Researcher: The target is a PerC family transcriptional regulator from Enterobacteriaceae: MSLVAEILEYIKTSPGSSAAAICDAFPQYPRPAVQRAAYRLYDAGYTTRSGEKNKFLYTFNESRIESDVKPLQETRHAKALITQAGELEQKGLYLRAATVWAEAFDASQSITEREQCLRRKRKCLTWGARAKSSERIYETSGRFVG

The starting antibody Fv, numbered sequentially along each chain, is: VH: QVQLQESGPGLVKPSETLSLTCTVSGFSISGYAWHWVRQAPGKGLEWLGVIASFGNTGYNTPFTSRLTISVDTSKNQFSLKLSSVTAADTAVYYCARGYGGPIDHWGQGTLVTVSS VL: EIVLTQSPDFQSVTPKEKVTITCRASQSVDNYLHWYQQKPDQSPKLLIKHASELESGIPSRFSGSGSGTDFTLTINSLEAEDAATYYCQQDYYSITTFGQGTKLEIK

Computed backbone of the complex, before any changes:
């Protein structure tokens, strides 16, 4: 079960939960990842929220119509990009792989998948920097392609 | 008032399992994160791990193979088991409550000595 | 692992003086940095949460500041009862960590 689905189940049984309380329920994840997942549920219409900035309370949206909410499932496009990024990594093309991981991150609607994309992008940038530094392939303004 | 009380043996033999229970009174265990933190004599605080009331856990890296934290919501308790202990595990052990990240309530602590 | 490095390790201070303790994180922890006070033979006590939010019941002479990697705990006018060891703690990542501690003594 994805983190987003687990958070939704938590909110169903603990209505009016703050992002902080939701983070407490999922200590195996970094707080920003849990906060993003909670926001995505709200943005997609699965929850409503009340209160003010930095103190929002999330409640399960019992009046939602399933056809009116955004899909939380991986799209074919996101899956294709993930596959492409993995193939580039296997070929050692790390900077290009990092670019495709960023595109996959943007296209993915699964919080678990987005975190995977972000972790792979970061690792690819690190590996690409070492290869680039070792080979002196290019001098750019000190930035890595992302 | 929220009160946390550690209980368990104060003396544990090397290679055995250290087992502690934290009893929470005055408040439900649900909705919070429950931590174990220890402090060797004269040393600083060392975070061991955390459990949510739904059973999700996070463990400090050096302890991932030896540490188990569990929760029993019907008893309003959570527990620690640390296997294969050595003298280096001698410490005061604290149970504590986290809310929104910060640890806002601490037990009194219990000294556990690992010695033959 | 996120390492939190406090400075100083130890400080002897005169009552009524301003005291500053720093905490540096090895990576950004945004504002997920909290401060605790531990008096001898006592449990830790939460002072400051999220870098700058004073915990209920804590005297206003305590304040916190900073974000990212550099954080400061300030005691504006030190009282004798403030002799204790102070710890910073981050919980931005799945694995939380504490700083090594700063011991304050009264001259």
């Amino acid at each position: 079960m994805s983190l987003v689905a687990e958070i939704l189940e938590y909110i169903k049984t603990s209505p009016g939960s703050s992002a902080a309380a939701i983070c407490d329920a999922f200590p195996q994840y970094p707080r920003p990842a849990v906060q993003r997942a909670a926001y995505r549920l709200y943005d997609a219409g699965y929850t409503t929220r009340s209160g003010e900035k930095n103190k929002f309370l999330y409640t399960f949206n019992e009046s939602r119509i399933e056809s009116d909410v955004k899909p939380l499932q991986e799209t074919r496009h996101a899956k294709a990009l993930i596959t492409q990024a993995g193939e580039l990594e296997q070929k050692g093309l790390y900077l290009r792989a990092a670019t495709v991981w960023a595109e996959a991150f943007d296209a993915s609607q699964s919080i678990t998948e987005r975190e995977q994309c972000l972790r792979r992008k970061r690792k690819c940038l690190t590996w690409g920097a070492r290869a680039k530094s070792s080979e002196r392939i290019y001098e750019t303004s000190g930035r890595f392609v992302g | 008032q929220v009160q946390l009380q550690e209980s368990g043996p104060g003396l544990v033999k090397p290679s055995e399992t250290l087992s502690l229970t934290c009893t929470v009174s005055g408040f439900s265990i649900s909705g919070y994160a429950w931590h174990w933190v220890r402090q060797a004599p004269g040393k600083g605080l060392e975070w061991l791990g955390v459990i949510a009331s739904f059973g999700n856990t996070g463990y400090n890296t050096p302890f991932t193979s030896r540490l188990t934290i569990s929760v029993d919501t019907s008893k309003n308790q959570f527990s620690l088991k640390l296997s294969s202990v050595t003298a280096a595990d001698t410490a005061v052990y604290y149970c504590a409550r986290g809310y929104g990240g910060p640890i806002d309530h601490w037990g009194q602590g219990t000294l556990v000595t690992v010695s033959s | 692992e996120i390492v939190l490095t406090q400075s100083p390790d130890f400080q002897s201070v005169t009552p009524k003086e301003k005291v500053t303790i720093t905490c540096r994180a090895s990576q950004s922890v945004d504002n997920y940095l909290h401060w605790y006070q531990q008096k001898p033979d006592q449990s830790p006590k939460l002072l400051i949460k999220h870098a700058s939010e004073l915990e209920s019941g804590i005297p206003s002479r305590f304040s916190g500041s900073g974000s990212g990697t550099d954080f400061t705990l300030t005691i504006n006018s030190l009282e004798a009862e403030d002799a204790a060891t102070y710890y910073c703690q981050q919980d931005y990542y799945s694995i939380t960590t504490f700083g090594q501690g700063t011991k304050l003594e009264i001259k």

Modeller: Every structure and binding outcome here comes from computation, not from experiment.

Researcher: Assume VL D91Y is introduced. Is binding predicted to drop?

Modeller: Yes, it is predicted to drop. VL Asp91, in CDR-L3, lies against target Arg31, forming a salt bridge and a hydrogen bond from its own backbone. Tyrosine yields no reliable pose, but trading a negative charge for a bulky ring probably spoils that pairing. The starting design remains the baseline.

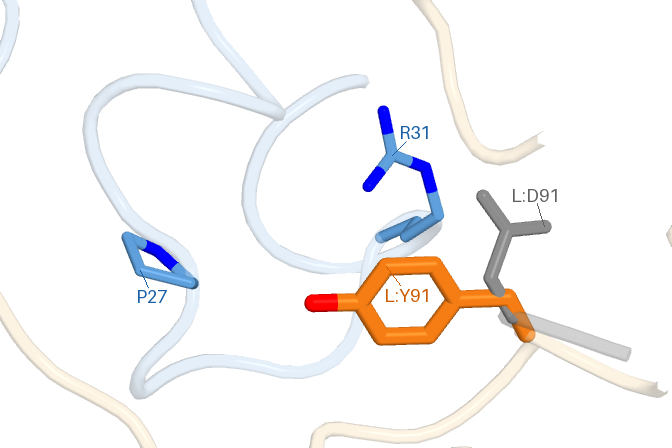
VL D91Y is shown near target Pro27 and Arg31, with the old side chain gray, the new one orange and target residues blue. These views use one predicted model apiece and draw its polar contacts as dashes; the text goes by what most predictions agree on, which may be fewer bonds.

Researcher: Does VH G58N improve complementarity at the interface?

Modeller: Yes, predicted binding improves. VH Gly58, in CDR-H2, only grazes target Pro27. Asparagine hydrogen-bonds to that proline's backbone and rests against both Pro27 and Gln28. A short amide seems well suited to the exposed backbone of this target loop. This mutant becomes the baseline.

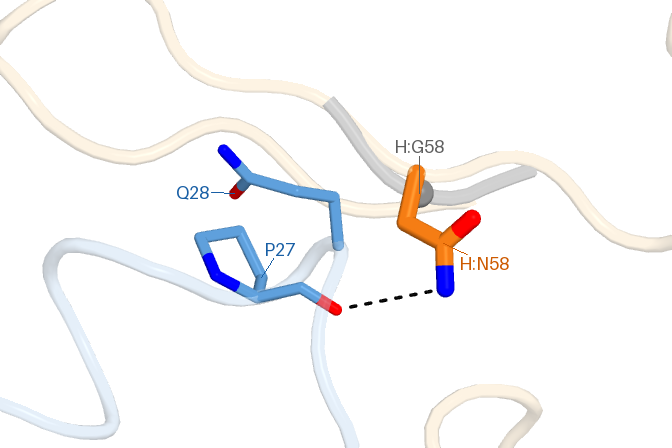
VH G58N is shown beside target Pro27 and Gln28.

Researcher: Does VH G31S + VL Y92F cost us anything in binding?

Modeller: Yes, some predicted binding is lost. VH Gly31, in CDR-H1, brushes target Asp24, whereas serine makes no lasting contact. In CDR-L3, VL Phe92 still meets target Pro32 but lacks the backbone-to-backbone hydrogen bond that tyrosine makes with target Arg31. Phenylalanine has the same backbone atoms, so a local shift may be responsible. Neither mutation can be blamed alone, and neither is kept.

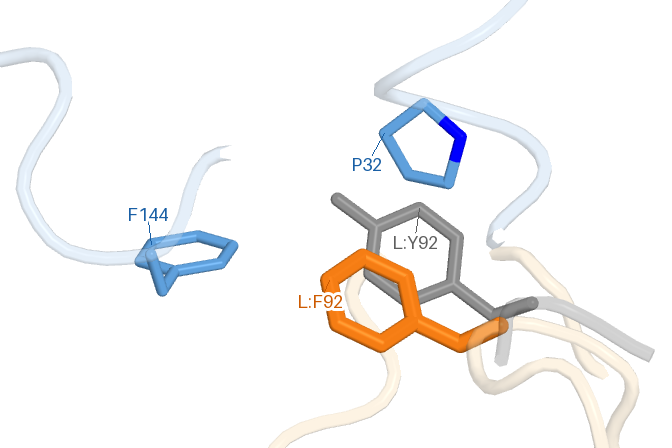
VL Y92F is shown with target Pro32 and Phe144.

Researcher: Is the binder improved by VH N58H?

Modeller: It appears not; modelled binding worsens sharply. Histidine gives no dependable pose, so its contacts are unknown. Its larger ring may be unable to reproduce asparagine's hydrogen bond and close fit at target Pro27 and Gln28. VH Asn58 stays.

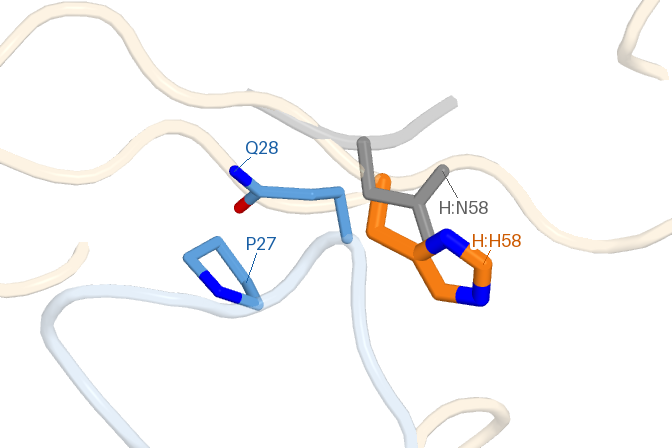
VH N58H is shown next to target Pro27 and Gln28.

Researcher: Where does the VH A33K mutant stand relative to the baseline?

Modeller: Far behind it in predicted binding. VH Ala33, in CDR-H1, sits against target Asp24. Lysine might seem a natural partner for that acid, but the mutant has no trustworthy pose. The likely reading is that there is room for a methyl group and not for a long charged chain.

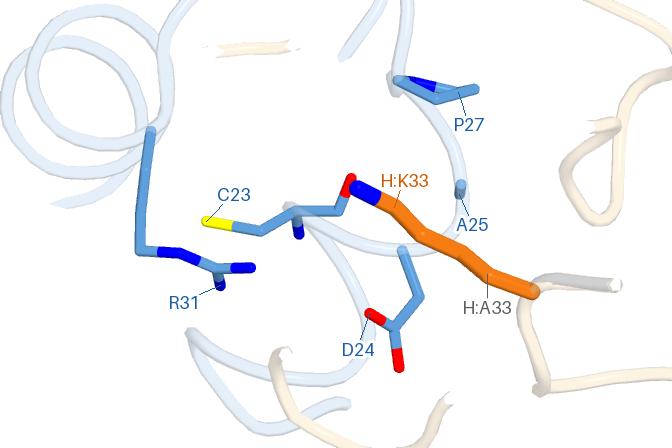
VH A33K, laid onto the earlier design's pose, is shown among target Cys23, Asp24, Ala25, Pro27 and Arg31.

Researcher: What consequence does VL S94W have for binding?

Modeller: Binding is predicted to become much weaker. VL Ser94, in CDR-L3, nestles against target Tyr29 and Pro30, while tryptophan keeps only the Pro30 contact. The indole is probably too large to settle against this loop.

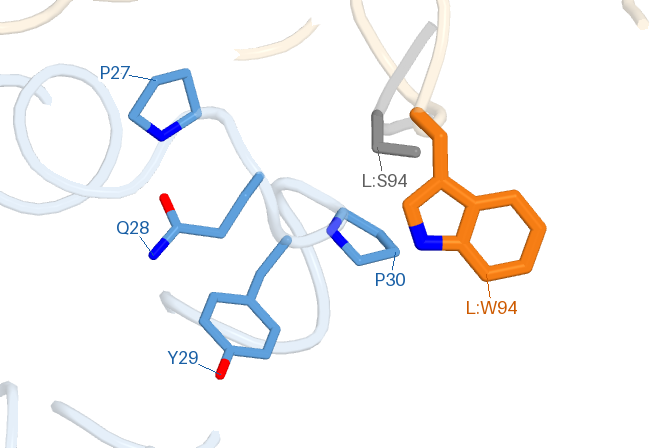
VL S94W is shown along target Pro27, Gln28, Tyr29 and Pro30.

Researcher: Suppose VL S94R goes in instead. Is binding expected to fall?

Modeller: Yes, it is expected to fall. Arginine touches target Gln28 and Pro30, but it too gives up Tyr29. Two chemically different large residues lose the same contact, which suggests that small size matters here. The baseline keeps serine.

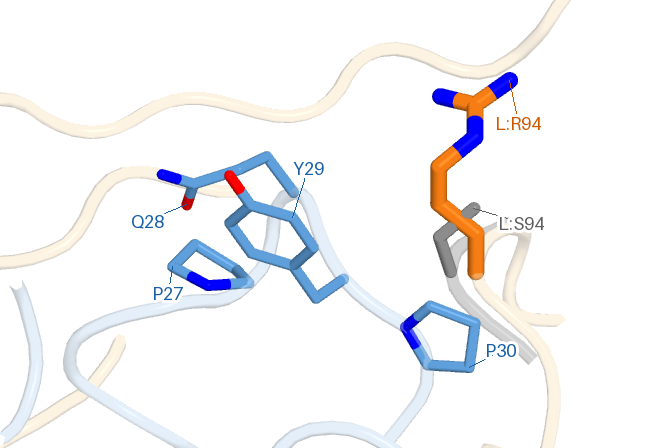
VL S94R is shown with target Pro27, Gln28, Tyr29 and Pro30.

Researcher: Does VH A52V give a better fit to the target?

Modeller: No, computed binding worsens greatly. VH Ala52, in CDR-H2, contacts target Ala25 and Pro27, and so does valine, so the contacts alone don't explain the loss. Valine's branching may crowd a tight spot.

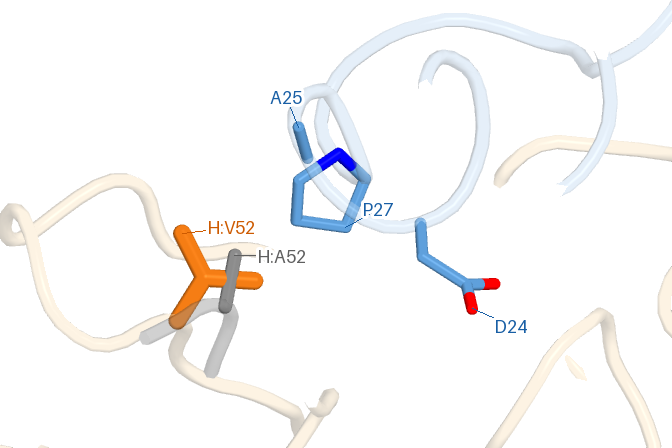
VH A52V is shown near target Asp24, Ala25 and Pro27.

Researcher: Does VH F54Y carry any cost in binding?

Modeller: Yes, predicted binding declines. VH Phe54, in CDR-H2, leans on Tyr10 in a target helix, and tyrosine does the same. The added hydroxyl gains no hydrogen bond to the target, though the contacts leave the cause of the decline unclear.

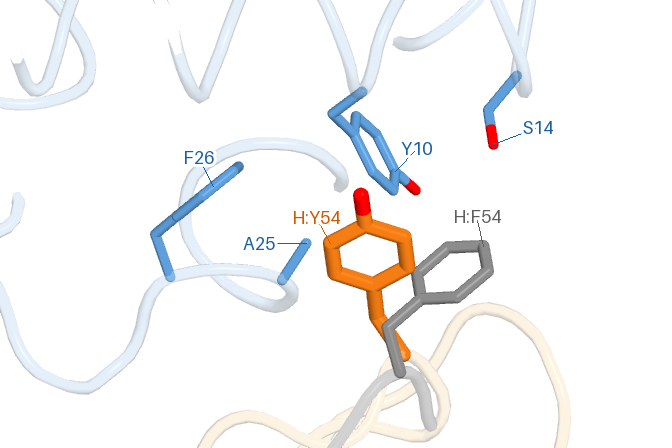
VH F54Y is shown with target Tyr10, Ser14, Ala25 and Phe26.

Researcher: Is the binder improved by VH N58G + VH Y99G?

Modeller: It appears not; predicted binding is far worse, and no reliable pose emerges. The first mutation removes the asparagine that holds target Pro27 and Gln28, undoing the earlier gain. The second removes a CDR-H3 ring that only skims target Ser18 and Asp24. Losing asparagine probably contributes, but the share due to VH Y99G is unknown. Both are discarded.

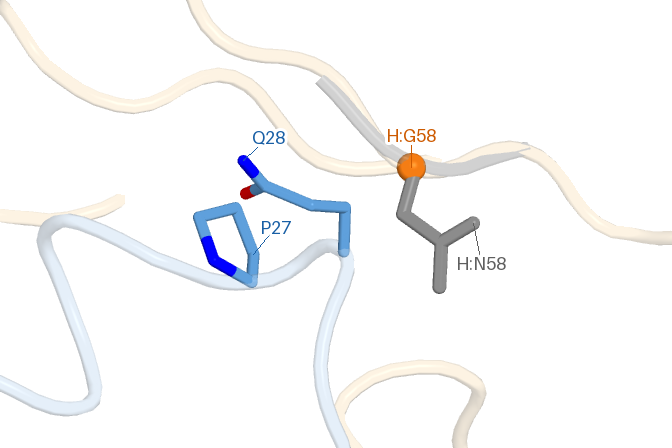
VH N58G, laid onto the earlier design's pose, is shown beside target Pro27 and Gln28.

Researcher: Where does VH F54N stand against the baseline?

Modeller: About level in predicted binding. The ring's contact with target Tyr10 disappears, and asparagine instead hydrogen-bonds to the backbone of target Ala25. One interaction plausibly offsets the other, so an aromatic residue seems dispensable here. The baseline retains phenylalanine.

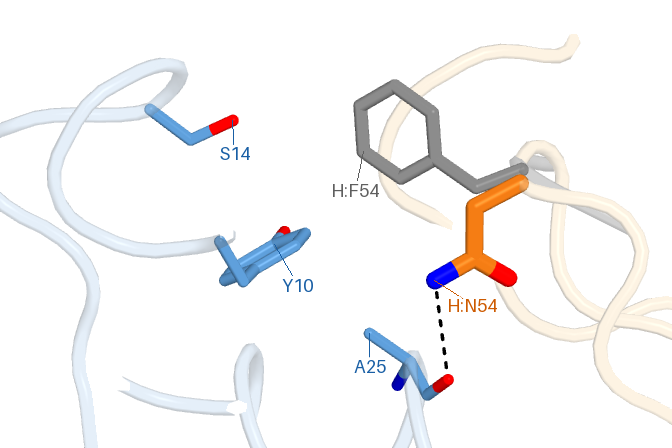
VH F54N is shown near target Tyr10, Ser14 and Ala25.

Researcher: What does VH Y32H do to binding?

Modeller: Modelled binding becomes weaker. VH Tyr32, in CDR-H1, lightly touches target Asp24, and histidine has no persistent contact. So faint a contact hardly explains the result; tyrosine may also help shape its own loop.

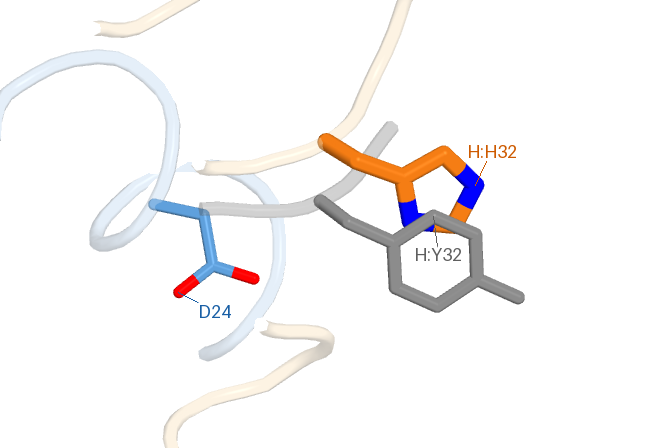
VH Y32H is shown with target Asp24.

Researcher: Assume VH Y99E + VH P102S is introduced. Is binding predicted to drop?

Modeller: No, it is predicted to rise. Both positions lie in CDR-H3. VH Glu99 grazes target Asp24, as tyrosine does, and loses the faint touch on target Ser18. Neither proline nor serine at VH 102 steadily contacts the target. These contacts don't account for the gain, which might reflect altered loop shape or flexibility. Both mutations enter the baseline, with neither credited individually.

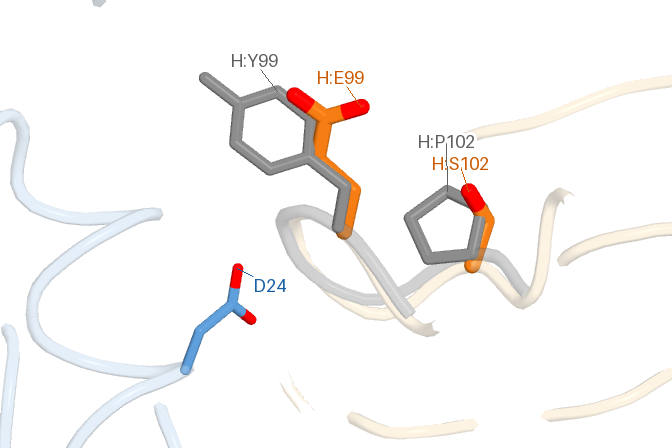
VH Y99E + VH P102S is shown near target Asp24, with the old binder laid onto the new pose.

Researcher: Does VH F54I improve complementarity with the target?

Modeller: Yes, computed binding improves. Isoleucine preserves the contact with target Tyr10 and adds one with Ala25, whereas phenylalanine, tyrosine and asparagine each engage just one of them. A compact, branched hydrophobic group may fit between the two, although the pose also shifts, so the gain may not be purely local. The mutation is kept.

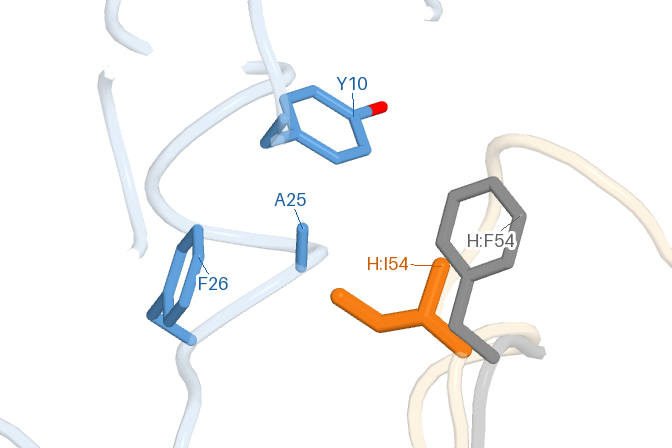
VH F54I is shown among target Tyr10, Ala25 and Phe26.

Researcher: Which design is best overall?

Modeller: The one carrying VH F54I + VH G58N + VH Y99E + VH P102S. It is predicted to bind far better than the starting design, with a confidently modelled interface.

Its sequence is: VH: QVQLQESGPGLVKPSETLSLTCTVSGFSISGYAWHWVRQAPGKGLEWLGVIASIGNTNYNTPFTSRLTISVDTSKNQFSLKLSSVTAADTAVYYCARGEGGSIDHWGQGTLVTVSS VL: EIVLTQSPDFQSVTPKEKVTITCRASQSVDNYLHWYQQKPDQSPKLLIKHASELESGIPSRFSGSGSGTDFTLTINSLEAEDAATYYCQQDYYSITTFGQGTKLEIK

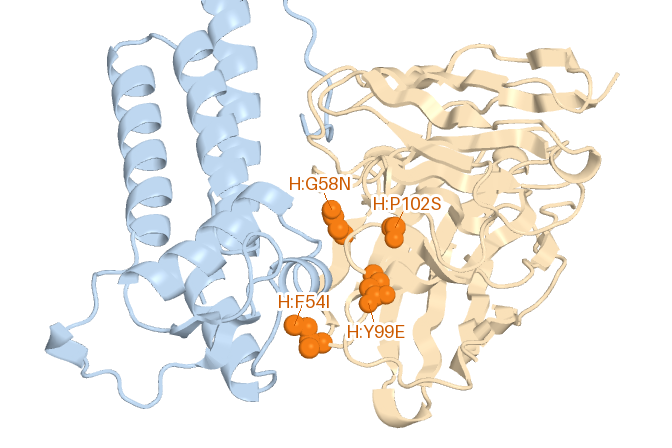
The whole final complex is shown with the target pale blue, the binder pale orange and side chains that differ from the start as orange spheres.

Researcher: What does this target want from a binder?

Modeller: The predictions favor a close fit along the target from Asp24 to Gln35, with hydrogen bonds to its backbone. VH Asn56 and Asn58 supply short amides for the backbones of target Ala25 and Pro27. VH Ala33, Val50 and Ala52 provide compact surfaces for target Asp24, Pro27 and Ala25, respectively, and the backbone of VH Gly100 bonds to target Asp24. At VH 54, the preference is for an aliphatic side chain reaching both target Tyr10 and Ala25. VH Glu99 and Ser102 are favored as a pair, for unclear reasons.

Around target Arg31, the predictions favor an acid at VL 91 and retaining VL Tyr32 and Tyr92, which hydrogen-bond to target Gln35 and the Arg31 backbone, respectively. Small VL Ser94 suits target Tyr29 and Pro30. They disfavor replacing the salt-bridging aspartate with a ring, losing VH Asn58, placing histidine at VH 32 or tyrosine at VH 54, and adding bulk at VH 33, VH 52 or VL 94.